Researcher: The target is a putative bacterial protease: MDKQTEGTVVSVKKQWWLKVNTKMLRMGPLDGTTFPHIAKVKYSVDGTEYSKLVWINAGHPVPKVGDTVHVRYRSDKPKKAKVL

The starting binder is a nanobody, numbered sequentially along its chain: EVQLVESGGGVVQPGGSLRLSCAASGFTSDFYLDSWVRQAPGKGPEWVSSIFEDGDTILYADSVKGRFTISRDNSKNTLYLQMNSLRPEDTALYYCARDDFDYDGDSDGPGFGHSSQGTLVTVSS

Co-folded model of the target and the binder:
């Protein structure tokens, strides 16, 4: 049974080693070059803190540290979660 | 400490297949990002493929897309690389890099964290 809670983004790491050629804007050197990111989200279930890593594809919006996100988790195993 | 042991390398003819394995032993953590990296003789390291902990985010270098398949079996804590349609330019030392810690700041790239020693793949007639 899935439940939802709010989580907080606590870190965001750019994956500099994984260059992806996407063309979002053509405004200067390296335009169209973006990188994926991994965000870490912390959330609490019944007083226990959990964390979840989220892959963010190159060219997609990157959250900021401190942002609130929604987390869907399994009530029987809260570590099994998805950030919405 | 975590130890990474890889296997499956060897000599194979062009068009052949090999399956590389990278098993973790000792105290094991959850790995969030697993990668295969190769280094041909006289060249620098070349990223080959990565798989994220969600199992659905999988990335390949253009040079291996359609021929190589990365996968992992979390019950065995083992990372795999299925290499099909091998070419002489695939000849290299292949090693795995498995990241188990969330660092402050940006990622330093494949090979940061735990790395194996490598297994040689030779593709020749």

Modeller: All structures and effects here are computed, with outcomes judged by interface scores rather than measured.

Researcher: What do the binder replacements F31L and E53Y do?

Modeller: The starting design has no reliable pose, so the old contacts are unknown. This mutant is superior by the score and becomes the reference, the design that further replacements build on. L31 rests against target S51 and L53, while Y53 lies on target L53 and hydrogen-bonds to its backbone. Together they may anchor the binder on that strand.

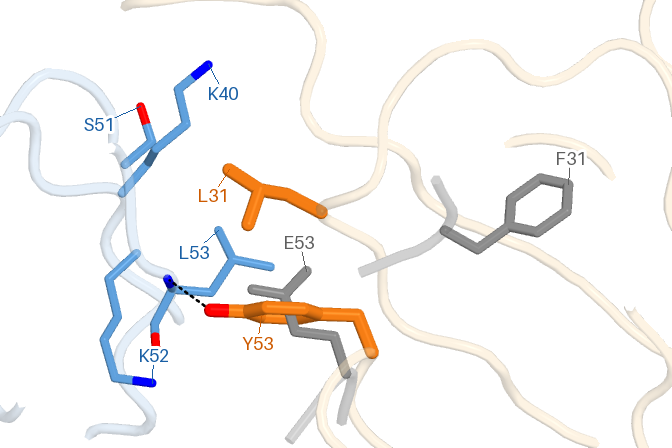
F31L and E53Y near target S51 and L53, with the old binder laid onto the new pose, old side chains gray, new ones orange and target residues blue. These views use one predicted model apiece and draw its polar contacts as dashes; only those that persist from model to model count as bonds in the text.

Researcher: What about F101Q with G111L?

Modeller: F101 contacts target K13, I38 and L53, and its backbone bonds to K40; G111 grazes target K13 and W17. The result is about level, so the reference stays. Q101 keeps only target I38 and L53, while binder L111 reaches target W16 and W17, and binder L33 also meets W17. Gains may offset losses.

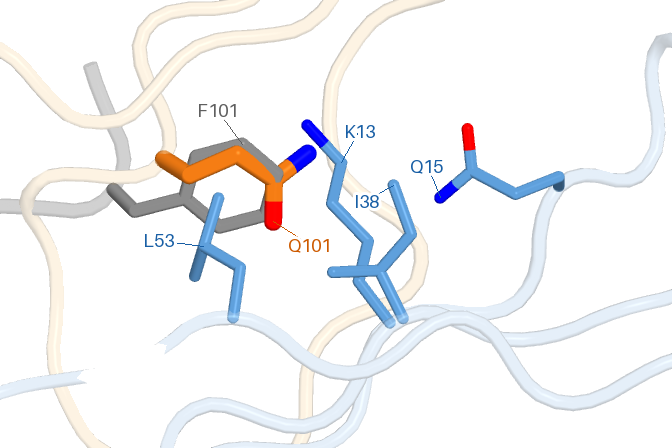
F101Q beside target K13, Q15, I38 and L53.

Researcher: And F112L?

Modeller: F112 leans on target W17. The score hardly moves, and F112 stays. Leucine covers the same tryptophan, suggesting that a ring is optional.

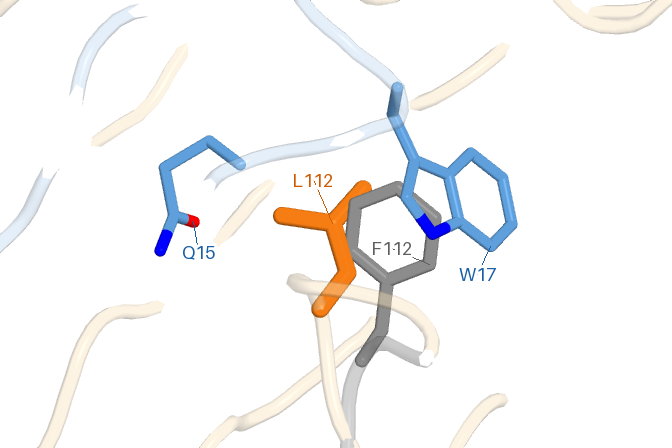
F112L beside target Q15 and W17.

Researcher: How do L59T and F101N fare?

Modeller: L59 touches target W55, and F101 sits against target K13, I38 and L53. The pair is expected to hurt and is dropped. No dependable pose remains. Both side chains become shorter and more polar, probably giving up hydrophobic contact, though their effects cannot be separated.

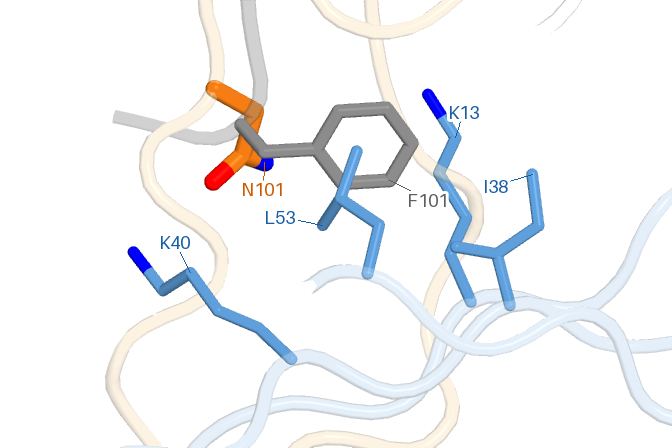
F101N laid onto the earlier pose, near target K13, I38, K40 and L53.

Researcher: What does L31I do?

Modeller: L31 contacts target S51 and L53. Isoleucine is superior by the score and is carried forward. It keeps both contacts and adds target K40, perhaps because branching nearer the backbone fits this surface better.

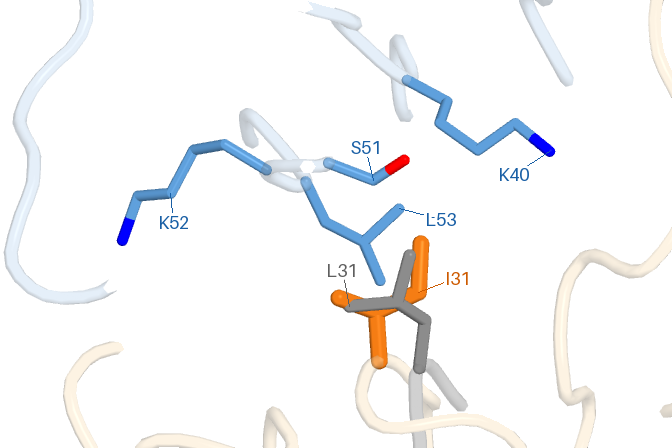
L31I beside target K40, S51, K52 and L53.

Researcher: And I31F with F52M?

Modeller: I31 touches target K40, S51 and L53; F52 nestles against target I38, L53, V54 and W55. This mutant is far inferior by the score, and the reference stands. It has no reliable pose. Methionine may cover that hydrophobic patch less well than a flat ring, or F31 may fit poorly.

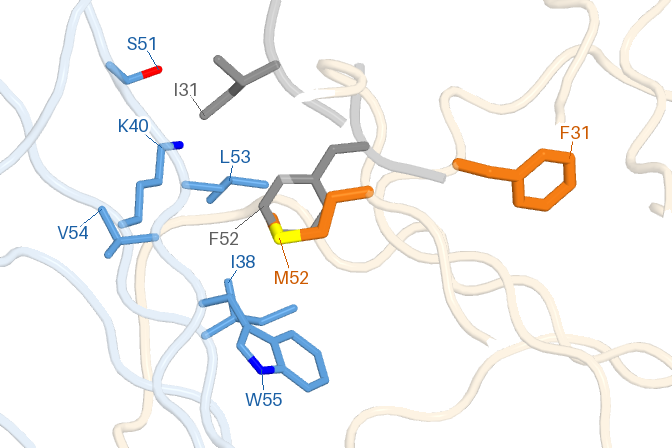
I31F and F52M near target I38, K40, S51, L53, V54 and W55.

Researcher: What about F52R, D106N and F112L together?

Modeller: F52 covers that same patch, D106 skims target V12 and V65, and F112 meets target W17. The combination is expected to hurt greatly and is discarded. The pose becomes uncertain. Since F112L alone changes little, a charge on the hydrophobic patch is a plausible cause, but D106N cannot be excluded.

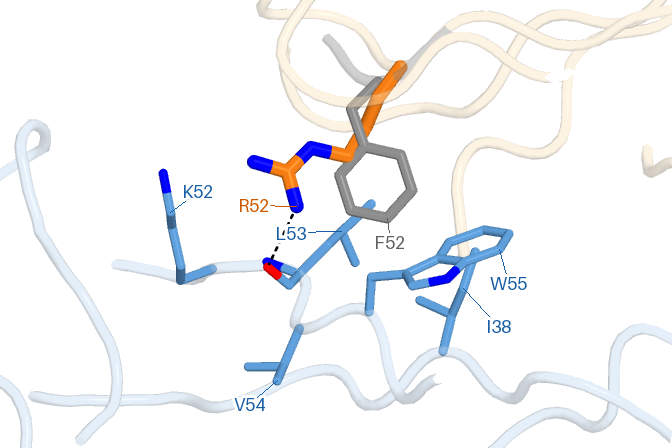
F52R near target I38, K52, L53, V54 and W55.

Researcher: How about Y103N with G105F?

Modeller: Y103 touches target S11 and bonds through its backbone to target K40; G105 shares a backbone hydrogen bond with target V10. The mutant roughly ties and is not kept. N103 only grazes target S11, F105 skims target V10, S11 and V65, and binder G111 loses a backbone bond to target K13. These thinner contacts do not explain the tie.

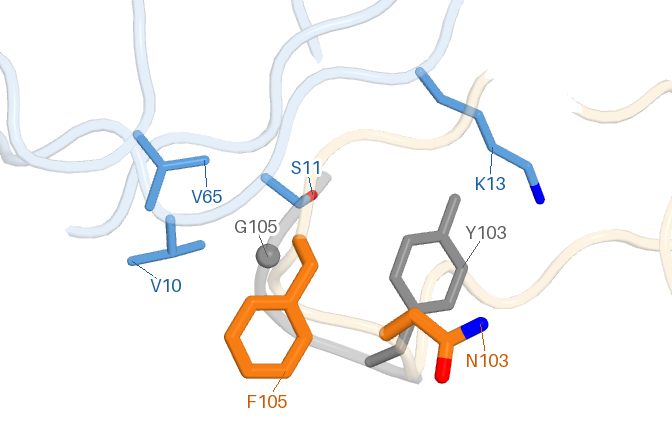
Y103N and G105F near target V10, S11, K13 and V65.

Researcher: And F112L, now that the reference carries I31?

Modeller: F112 still lies on target W17. Again little changes, and phenylalanine remains. Leucine preserves the contact, which apparently suffices.

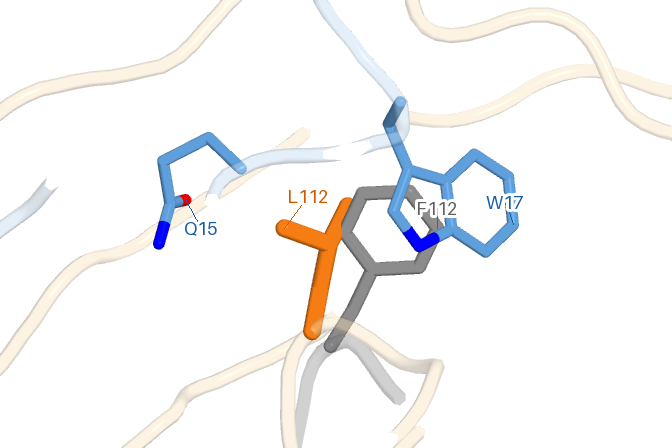
F112L with target Q15 and W17.

Researcher: What happens with I31Y and P110I?

Modeller: I31 meets target K40, S51 and L53, and P110 rests on target W16. The pair is expected neither to help nor to hurt, so the reference holds. Y31 keeps target S51 and L53 and hydrogen-bonds to the S51 backbone, while I110 scarcely reaches target W16. The new bond may offset losing binder D30's salt bridge to target K79 and binder G111's bond to target K13.

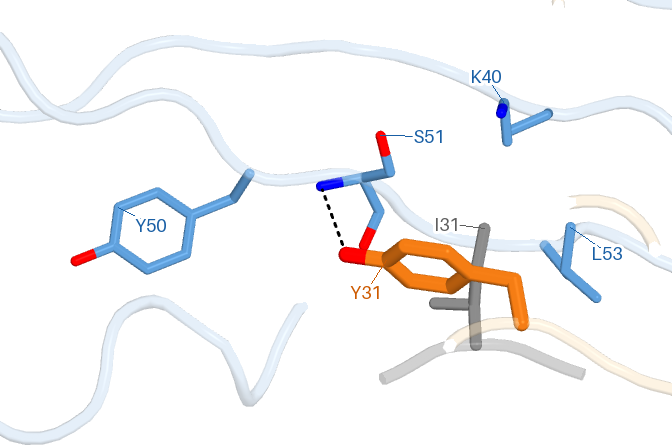
I31Y beside target K40, Y50, S51 and L53.

Researcher: And D104Y?

Modeller: D104 touches target V10 and forms salt bridges with target K40 and K42. The score is essentially unchanged, so aspartate stays. Tyrosine keeps target V10 and hydrogen-bonds to K42, while binder Y103 loses its backbone bond to target K40. The charge seems dispensable.

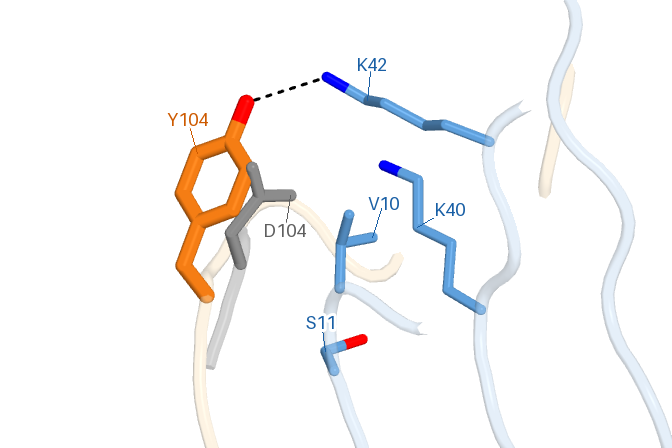
D104Y near target V10, S11, K40 and K42.

Researcher: What does P110F do?

Modeller: P110 rests on target W16. This mutant comes out about even and is set aside. Phenylalanine touches both target W16 and W17, so extra contact there apparently adds little.

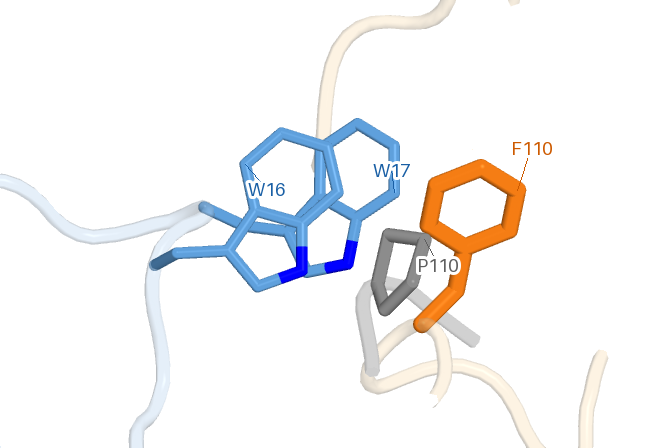
P110F beside target W16 and W17.

Researcher: And G111S?

Modeller: The G111 backbone bonds to target K13. No real difference is predicted, and glycine stays. Serine bonds to target Q15; binder Y103 and P110 gain contacts with target K13, and binder G109 with target K14. Binder Y103, D104 and S107 lose their links to target S11, K42 and K13, respectively. The loop seems to trade comparable contacts.

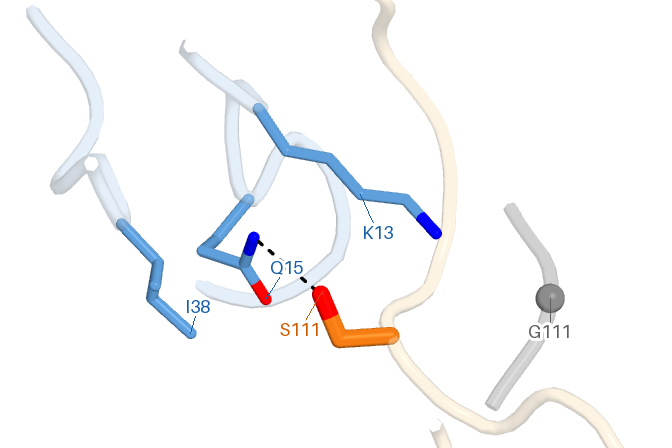
G111S near target K13, Q15 and I38, with the old binder laid onto the new pose.

Researcher: What about P110I alone?

Modeller: P110 contacts target W16. The outcome is neutral, leaving the reference unchanged. Isoleucine makes no lasting target contact, suggesting that this position contributes little.

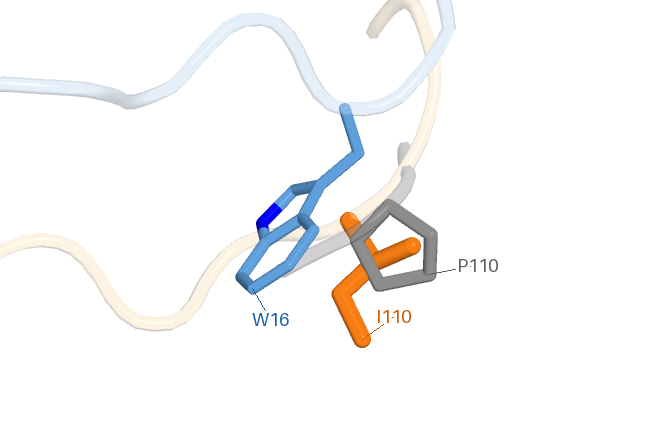
P110I beside target W16.

Researcher: How do T57V, F101Y and G109D fare together?

Modeller: T57 touches target W55, F101 lies on target K13, I38 and L53, and G109 grazes target K13 and W16. The trio is expected to help and enters the reference. V57 and D109 contact the same partners as before, while Y101 adds a hydrogen bond to target Q15. Binder G111 loses its bond to target K13. The added bond or a more hydrophobic neighbour for target W55 could explain the gain, but neither is isolated.

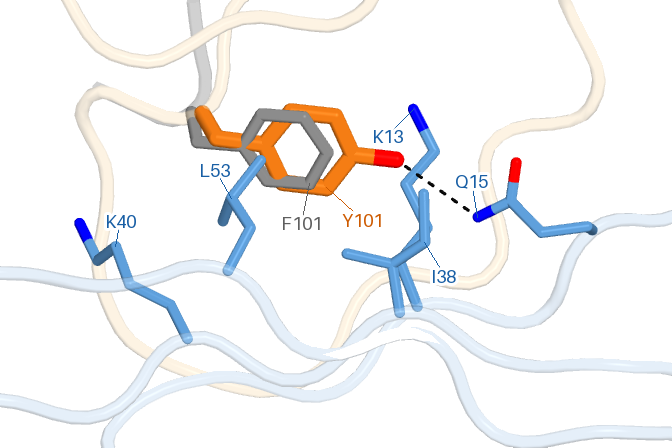
F101Y among target K13, Q15, I38, K40 and L53.

Researcher: And D104Y with D106Y?

Modeller: D104 touches target V10 and pairs with target K40 and K42; D106 skims target V12 and V65. By the score this mutant is superior, and both replacements are kept. Y104 lies on target V10 and V65; Y106 lies on target V12 and H37, hydrogen-bonding to the histidine. The binder Y103 backbone switches from target K40 to S11, and binder G105 and S107 gain backbone bonds to target V12 and K14. The loop appears to pair more fully with this strand. The earlier tie for D104Y points toward D106Y or the combination, although the reference has since changed.

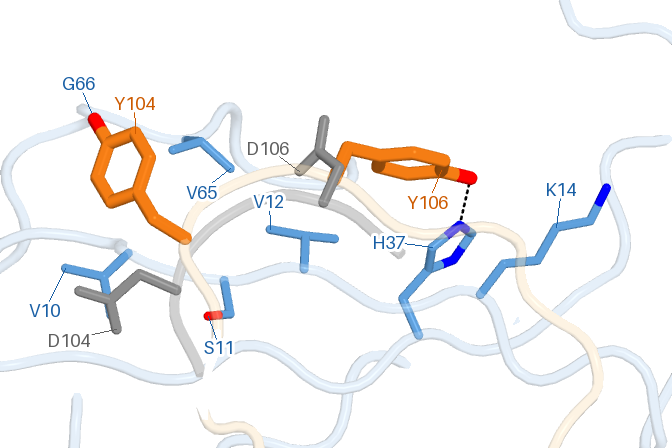
D104Y and D106Y near target V10, V12, H37 and V65.

Researcher: What does I31V do?

Modeller: In this reference, I31 touches target S51 and L53. Valine is expected to help and is adopted. It keeps both and reaches target K40, though binder Y103 loses its backbone bond to target S11. A compact branched side chain may settle closer, but the tolerated tyrosine suggests that size is not everything.

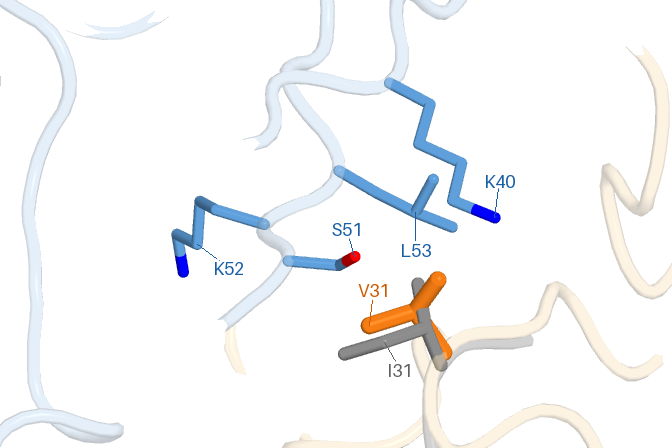
I31V beside target K40, S51, K52 and L53.

Researcher: And Y101G?

Modeller: Y101 contacts target K13, I38, K40 and L53, with hydrogen bonds to Q15 and K40. Glycine is far inferior by the score, so tyrosine stays. G101 merely brushes target S11 and K40, probably leaving a gap where the ring sat.

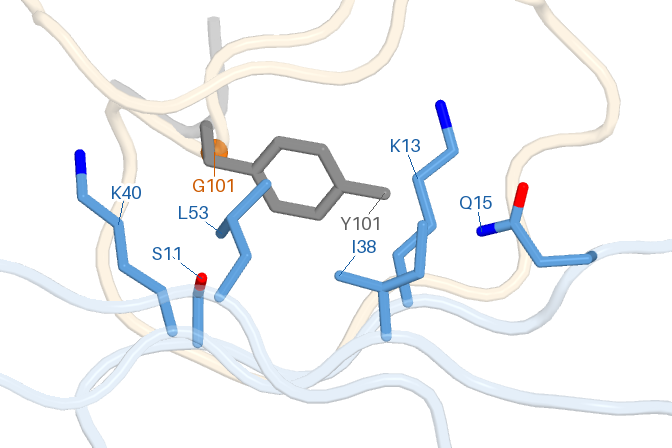
Y101G among target S11, K13, Q15, I38, K40 and L53.

Researcher: Which design is best overall?

Modeller: The one carrying F31V, E53Y, T57V, F101Y, D104Y, D106Y and G109D: EVQLVESGGGVVQPGGSLRLSCAASGFTSDVYLDSWVRQAPGKGPEWVSSIFYDGDVILYADSVKGRFTISRDNSKNTLYLQMNSLRPEDTALYYCARDDYDYYGYSDDPGFGHSSQGTLVTVSS

It is far superior to the start by the score, and its interface is predicted with confidence.

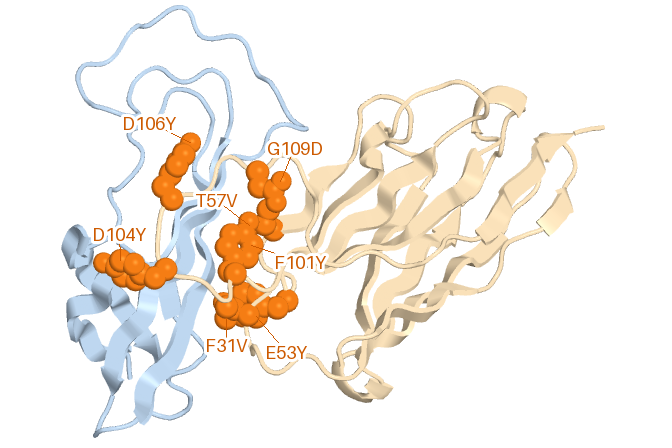
The final complex, with the target pale blue, the binder pale orange and side chains that differ from the start as orange spheres.

Researcher: What does this target want from a binder?

Modeller: The predictions favor hydrophobic cover over target I38, L53 and W55, supplied by binder F52, Y53, V57, L59 and Y101. At binder position 31, valine is preferred to isoleucine, and isoleucine to leucine. They also favor binder Y104 and Y106 together, in a loop whose backbone pairs with target V10, V12 and K14.

Acidic binder residues meet target lysines in the model: D30 with K79, D54 and D56 with K52, and D99 with K13, though none is tested by replacement. Binder positions 110 to 112 tolerate the replacements tried without benefit.

Above all, the predictions argue against removing the side chain at binder position 101. Less certainly, because the evidence comes from combined replacements, they argue against exchanging binder F52 for a flexible or charged residue, or making positions 59 and 101 both short and polar.